# Substitutions in a nanobody against an ASCH domain-containing protein

The target, an ASCH domain-containing protein: MKALTVQQPWAWAIFHGKRVENRTQLWSYRGPLAIHAGARWSDRGEDSFLVRSAFREHNRWWDGRTTLPRDPFEMGAIIGVVDLVDVHPDGKRCCPPWGESGYVEHGGRERRRITHLVLENPRALAEPIPCKGALGLWNVPTDIVETINAAVIP

The starting nanobody, numbered sequentially along its chain: EVQLVESGGGLVQPGRSLTLSCAASGFTFPFRIVGWYRQAPGKQRELVAAIFKRTINYADSVKGRFTISRDNAKNSIYLQMNSLRPEDTALYYCAAPATFLDHNLDYWGQGTQVTVSS

Computed backbone of the complex, before any changes:
């Protein structure tokens, strides 16, 4: 099983309507994808209207007037599984609203076109599985795969 | 099986204090948003206080009088209610979500009655 490390609150959003993850790689892998919430927070995600709207809908105790509270978001853990069903470059703004358009610059290199990772069938874990992440697509350790398979509702 | 058990309710005079407790089994509080709700006769259930890690939210009607806290070692949350008023009279419930991601309140205790009267 492959995993992808995603910054919060974007990782949370994948289980609350975010069906597209934005990257610049064109990975060939398709199939089950563990979503690992990374150790870093995304300020851009914190300010996202889509994220804030989903969070308010599912967190009625929050008044919606403050910055997005960070404590409700698990960090440094696998939080669920999705199916990675397609990977394609952004074309004519093909994946609204979560699919972004254009290009991203990487460390003084040439800009790269945004790619859309199309995600389906989100399956949250009953409890988070603390673990370290890695860059890109990484292999979930075998013992953790067994824990995921036991904890995910089919 | 998740169970939430409230205690600490009773009859008290206005201006007095009570501490409510909620003990949980079948899940751990550090990964969930948990809270206190109340329902007075003939009224809708309303939020009183919610806690997740260090984030706390209070209903306006109880701010400054009520304090929510958590003891992870005892798998319990508490509601310290000071300066009680007759309008605080209600059945008080502890509630928690079924998962750490979906913060819908799927589990509810049976409630503990608080009555504030002379």
């Amino acid at each position: 099983m492959k995993a992808l490390t995603v910054q919060q609150p974007w990782a949370w959003a994948i289980f609350h309507g975010k069906r597209v993850e934005n990257r610049t790689q064109l990975w060939s892998y398709r199939g089950p994808l563990a979503i690992h919430a990374g150790a870093r927070w995304s300020d851009r995600g914190e300010d996202s209207f889509l994220v804030r709207s989903a969070f308010r809908e599912h967190n009625r105790w929050w008044d919606g007037r403050t910055t997005l509270p960070r404590d409700p978001f698990e960090m440094g853990a696998i939080i669920g599984v999705v199916d990675l069903v397609d990977v394609h470059p952004d074309g004519k703004r093909c994946c609204p609203p979560w699919g972004e358009s254009g290009y991203v610059e990487h460390g003084g290199r040439e800009r790269r076109r945004i790619t859309h990772l199309v995600l389906e069938n989100p399956r949250a874990l009953a409890e988070p599985i603390p673990c370290k992440g890695a860059l890109g697509l990484w292999n979930v350790p075998t013992d953790i795969v067994e824990t995921i398979n036991a904890a995910v509702i089919p | 099986e998740v169970q939430l058990v409230e205690s600490g309710g009773g009859l008290v005079q206005p201006g007095r204090s009570l501490t409510l407790s909620c003990a949980a089994s079948g899940f751990t509080f550090p990964f969930r948003i948990v809270g206190w709700y109340r329902q007075a006769p003939g009224k809708q259930r309303e939020l009183v206080a919610a806690i997740f890690k260090r984030t706390i939210n209070y209903a306006d009607s109880v701010k400054g009088r009520f304090t929510i806290s958590r003891d992870n070692a005892k798998n319990s949350i508490y509601l310290q209610m000071n300066s009680l008023r007759p309008e605080d009279t209600a059945l008080y419930y502890c509630a928690a979500p079924a998962t750490f991601l979906d913060h819908n309140l799927d589990y509810w205790g049976q409630g503990t009655q608080v009555t504030v009267s002379s």

Every structure and every effect on binding described here comes from a computer prediction, not from a measurement.

## L101I and N104S

Binder residues Leu101 and Asn104 lie in CDR3, their contacts unknown because the starting design cannot be placed reliably on the target. With isoleucine and serine there, is binding increased, decreased or unchanged?

Predicted binding decreases, and the start remains the running best. The variant's placement is also uncertain, so contacts offer no explanation.

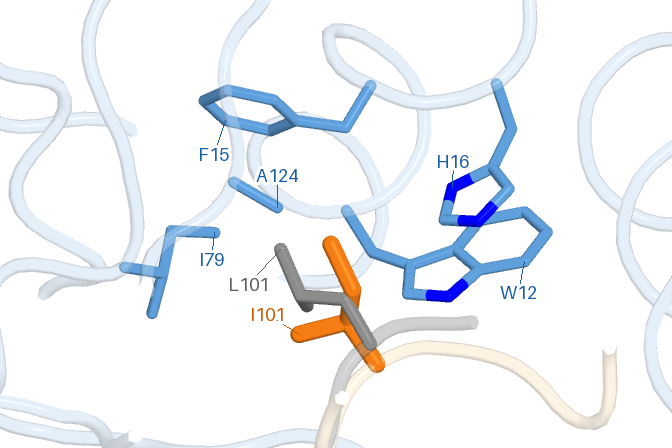
L101I near target Trp12, Phe15 and His16, with the old side chain gray, the new one orange and target residues blue. In every panel, a dashed line is a polar contact in that particular model; a bond that most other predictions lack is treated as absent in the text.

## N104R

What happens when the binder's Asn104, still without known partners, becomes a long, positively charged arginine?

The substitution is predicted to impair binding and is dropped. No dependable interface emerges to show why.

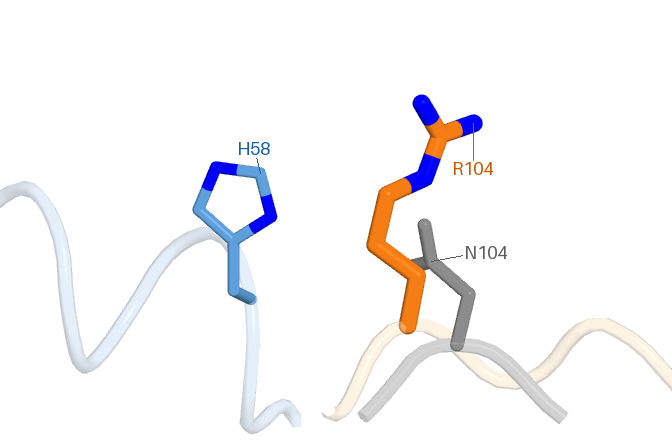
N104R beside target His58.

## R32N and L101H

This step removes the charge of binder Arg32 in CDR1 and makes Leu101 a more polar histidine. Neither has established contacts. How would engagement with the target change?

Modelled engagement weakens, so the start stays. The complex remains ill defined, and either substitution could be responsible.

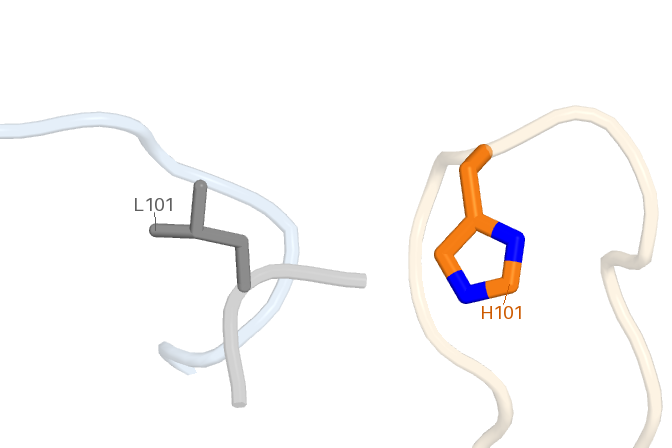
L101H, with the old binder laid onto the new pose and no target residue close enough to draw.

## F29G

Binder Phe29 in CDR1, its partners likewise unknown, loses its whole side chain. Is affinity expected to increase?

Yes, an increase is expected, and F29G is carried forward. The nanobody now takes a defined position, with Gly29 just grazing target Glu127. So little contact hardly explains the gain; perhaps the ring was in the way, or glycine lets the loop bend differently.

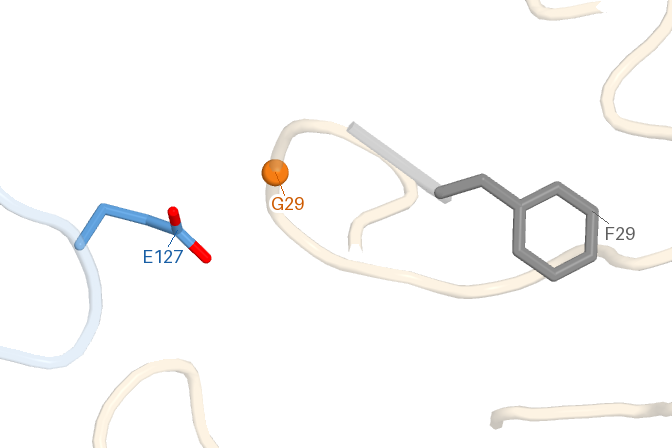
F29G near target Glu127, with the old binder laid onto the new pose.

## T55K and H103Q

Binder Thr55 in CDR2 rests on target Trp61 and hydrogen-bonds to Asp71. Binder His103 in CDR3 pairs backbones with target His58, hydrogen-bonds to Asn59, and lies against Asn59 and Pro72. Does a variant with Lys55 and Gln103 bind more tightly than the running best?

No; predicted binding is far weaker, and both substitutions are discarded. The defined placement is lost, possibly because two loops have their contacts disturbed at once.

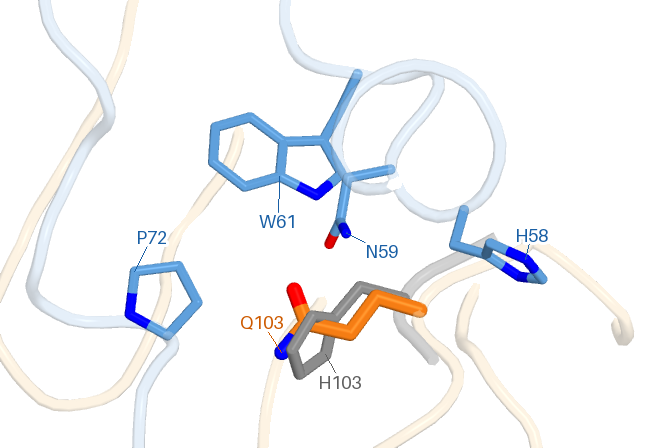
H103Q among target His58, Asn59, Trp61 and Pro72.

## N104R with Gly29 in place

Binder Asn104 now hydrogen-bonds to the backbone of target Glu57 and Arg60, pairs backbones with His58, and nestles against His58 and Arg60. Does arginine leave binding increased, decreased or unchanged?

Computed binding decreases, so asparagine stays. The variant has no reliable placement, suggesting that in this setting arginine cannot replace the short amide's bonds.

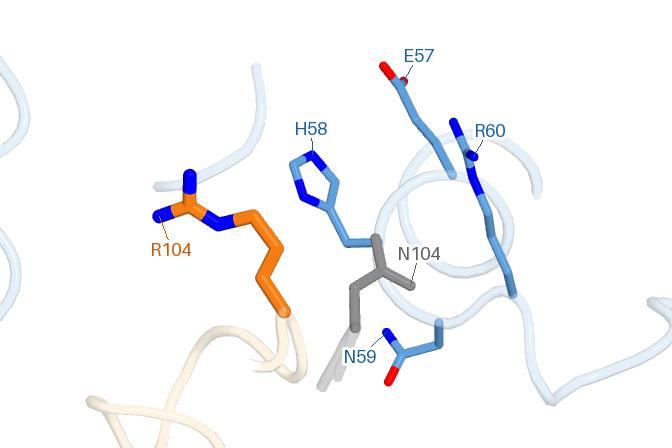
N104R beside target Glu57, His58, Asn59 and Arg60.

## F100M

Binder Phe100 in CDR3 sits against target Glu74, Ile79, Ala126, Glu127 and Pro128. What does methionine here do to binding?

It severely impairs predicted binding and is not kept. The complex becomes uncertain. Methionine is hydrophobic too, but its flexible chain probably cannot cover this patch as a broad, rigid ring does.

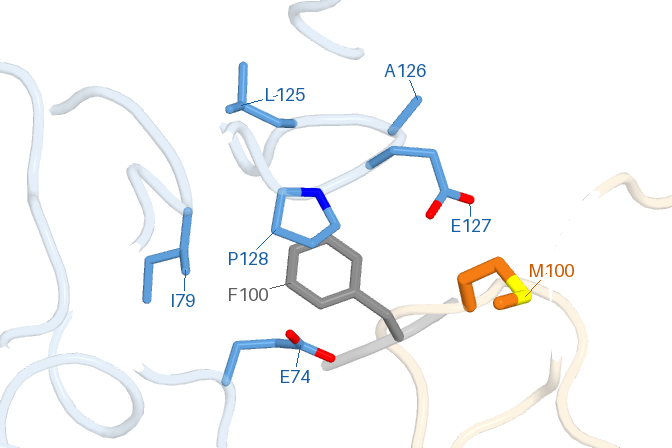
F100M laid onto the earlier design's pose, near target Glu74, Ile79 and Leu125 through Pro128.

## N104D

Binder Asn104, still bonded to the backbone of target Glu57, His58 and Arg60, becomes the similarly shaped aspartate. How would this change engagement?

Modelled engagement weakens greatly, and the running best stands. No trustworthy placement remains. Aspartate adds a negative charge and gives up the amide's hydrogen-bond donor, which likely suits nearby backbone carbonyls poorly.

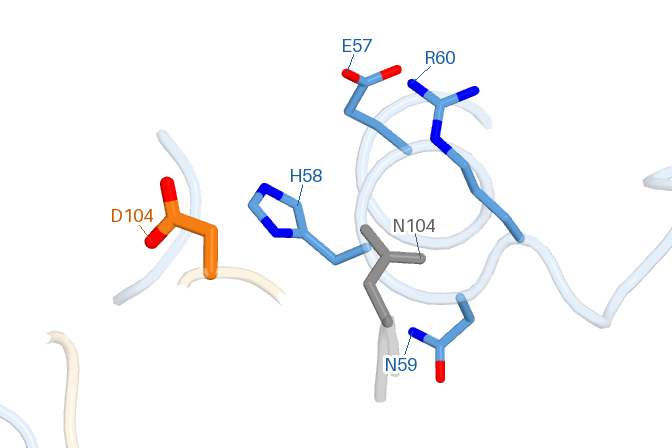
N104D laid onto the earlier design's pose, beside target Glu57 through Arg60.

## F52R

Binder Phe52 in CDR2 leans on target Asp71 and Pro72. Is arginine here expected to increase affinity?

No; a decrease is expected, and the substitution is dropped. Arginine could in principle pair with Asp71, but the variant cannot be positioned reliably. A nonpolar surface against Pro72 may matter more than the opposite charge.

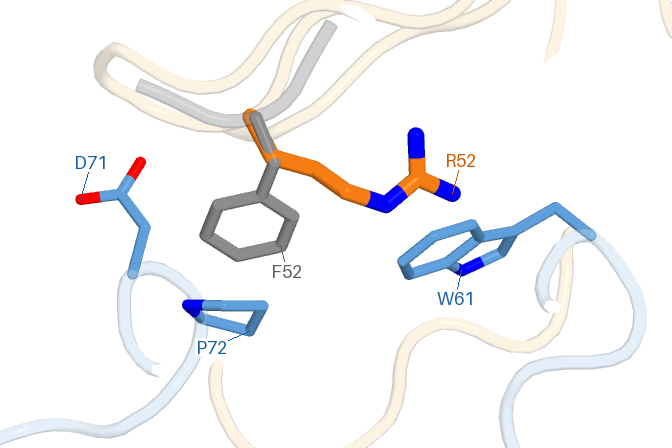
F52R near target Trp61, Asp71 and Pro72.

## F52V and L105P

Binder Phe52, against target Asp71 and Pro72, shrinks to valine, while Leu105 in CDR3, which has no lasting target contact, becomes proline. Does this variant bind more tightly than the running best?

Yes, it is predicted to bind far more tightly, and both substitutions are carried forward. Val52 meets target Trp61 and Pro72, while Pro105 has no consistent partner. Binder Lys53 gains a salt bridge to target Glu74, binder Arg54 settles against target Asp71, and binder Asp102 hydrogen-bonds to target Trp12. Meanwhile, binder Ile33 leaves target Trp61, and binder Thr55 loses its bonds to Asp71.

Valine may let CDR2 sit closer, and proline may stiffen CDR3, but their contributions cannot be separated.

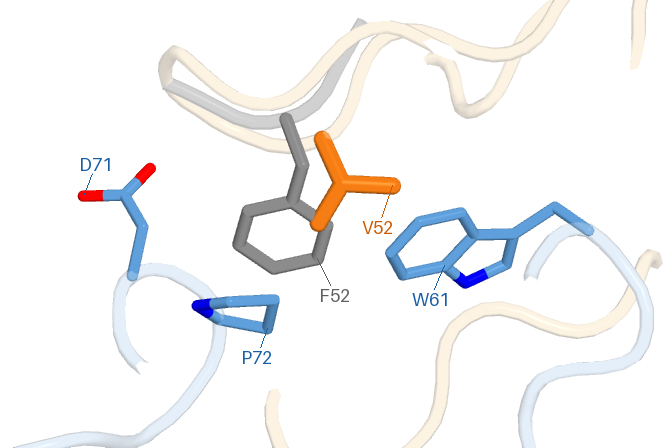
F52V near target Trp61, Asp71 and Pro72.

## N104R with Val52 and Pro105 in place

Binder Asn104 now touches target His58 and Arg60 and hydrogen-bonds to their backbone. With arginine here, is binding increased, decreased or unchanged?

Predicted binding increases, making this the running best. Arg104 hydrogen-bonds to target His58, binder Asp102 gains a bond to target Asn59, and binder His103 reaches target Trp61. The same substitution fares worse in two earlier backgrounds, so its benefit seems to depend on the interface reshaped by F52V and L105P.

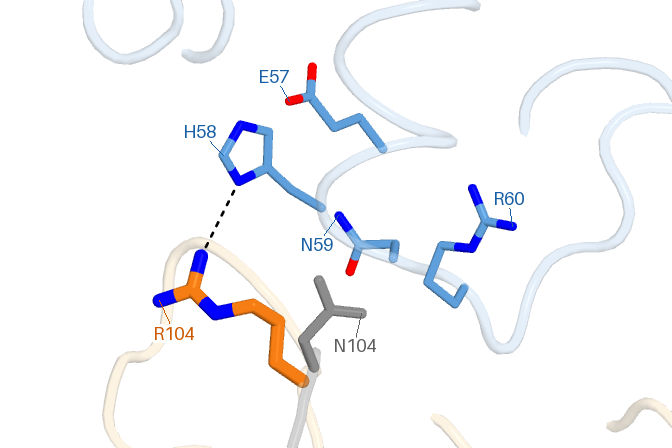
N104R alongside target Glu57, His58, Asn59 and Arg60.

## P30D

Binder Pro30 in CDR1 only brushes target Glu127. What does aspartate here do to binding?

It greatly impairs computed binding, so proline stays. Asp30 also just skims Glu127. Elsewhere, binder Asn57, Leu101 and His103 gain contacts with target Trp61, Ile79 and Asn59, respectively, while binder Val34, Leu101 and Asp102 lose theirs with target Trp61, His16 and Trp12. Losing proline's rigidity may shift the fit, and an acid near Glu127 may add repulsion.

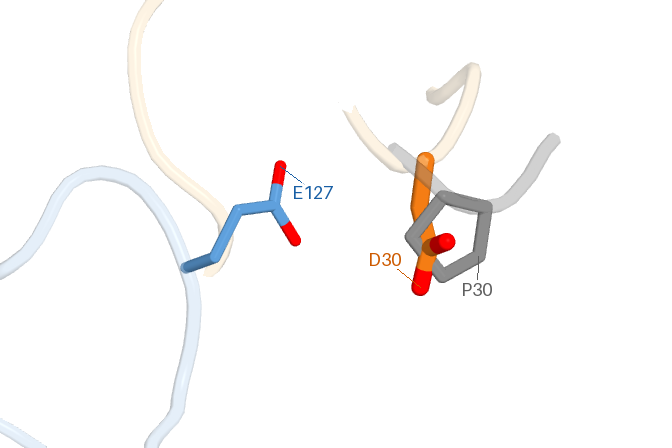
P30D near target Glu127.

## G29E and V52I

Binder Gly29, at the edge of target Glu127, becomes glutamate, and binder Val52, against target Trp61 and Pro72, grows to isoleucine. How would engagement change?

Predicted engagement weakens sharply, and neither substitution is kept. Glu29 brings a negative charge close to Glu127, while Ile52 retains valine's partners. Binder Arg32 gains a salt bridge to target Glu74, and target Trp61 trades contact with binder Val34 for Asn57. Charge repulsion is a plausible cause, though isoleucine's extra bulk cannot be excluded.

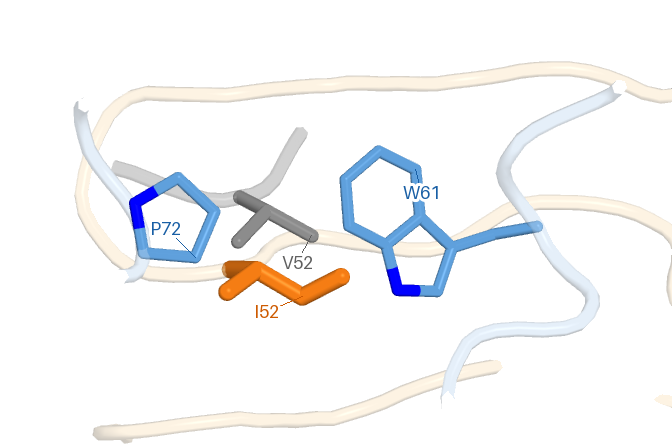
V52I against target Trp61 and Pro72.

## A50M

Binder Ala50 in CDR2 sets its methyl group against target Trp61. Is the larger methionine expected to increase affinity?

No; a large decrease is expected, and alanine stays. The nanobody no longer settles into a clear position, probably because there is too little room beside the tryptophan.

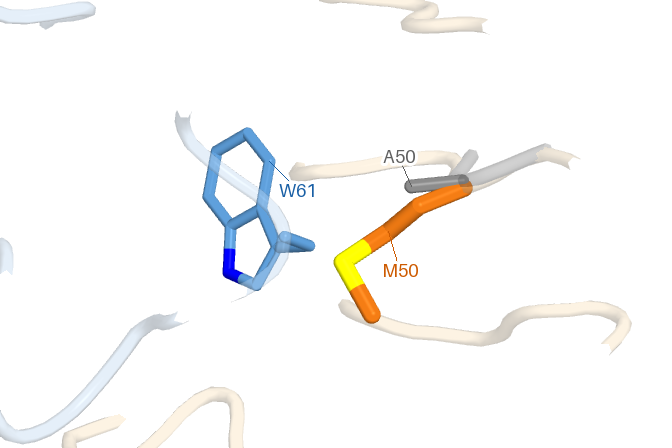
A50M laid onto the earlier design's pose, beside target Trp61.

## F100L

Binder Phe100 now covers target Glu74, Ile79 and Leu125 through Pro128. Does a leucine variant bind more tightly than the running best?

No; modelled binding is much weaker, and phenylalanine is retained. Leu100 forms a backbone hydrogen bond with target Ala126 but rests only against Pro128. Binder Val34 also loses target Trp61, and binder Arg104 loses its bond to target His58. As with methionine, hydrophobicity without the ring appears insufficient.

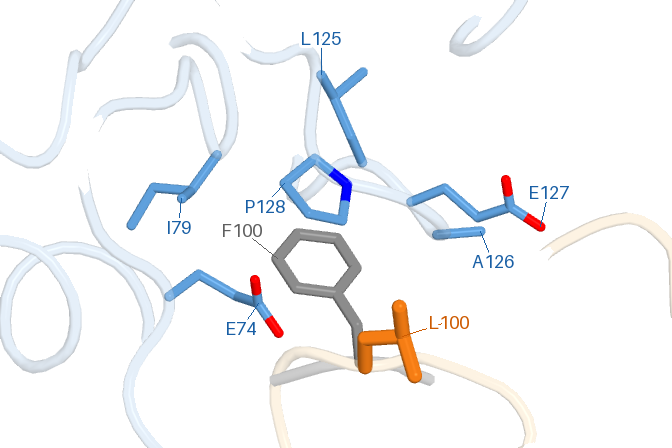
F100L near target Glu74, Ile79 and Leu125 through Pro128.

## What this target wants from a binder

The best design overall carries F29G, F52V, N104R and L105P, and is predicted to bind far better than the start, through a well-defined interface.

Its sequence: EVQLVESGGGLVQPGRSLTLSCAASGFTGPFRIVGWYRQAPGKQRELVAAIVKRTINYADSVKGRFTISRDNAKNSIYLQMNSLRPEDTALYYCAAPATFLDHRPDYWGQGTQVTVSS

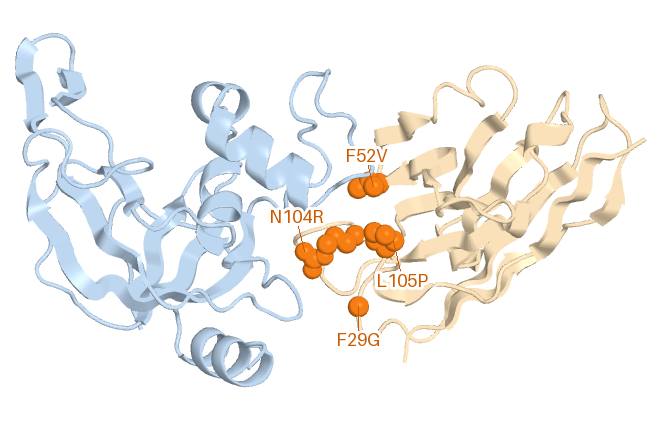
The final complex, with the target pale blue, the binder pale orange and side chains that differ from the start as orange spheres.

The predictions favor an aromatic ring at binder position 100, spread over target Ile79 and the Leu125 to Pro128 loop. Around target Trp61 they favor compact nonpolar side chains, Ala50 and probably Val52, joined by binder Val34, Leu47, Thr55 and His103. Binder Leu101 adds a nonpolar contact with target Phe15 and His16.

Positive side chains answer the target's acids in the model: binder Arg32, Lys53 and Arg54 pair with target Glu127, Glu74 and Asp71, respectively. Binder Asp102 hydrogen-bonds to target Trp12, His16 and Asn59. Binder Arg104, bonded to target His58, is favored only in the background containing Val52 and Pro105.

The predictions favor keeping Gly29 and Pro30 in CDR1 and avoiding acids near target Glu127. They also disfavor bulk at binder position 50, arginine at 52, aspartate at 104, and methionine or leucine in place of Phe100.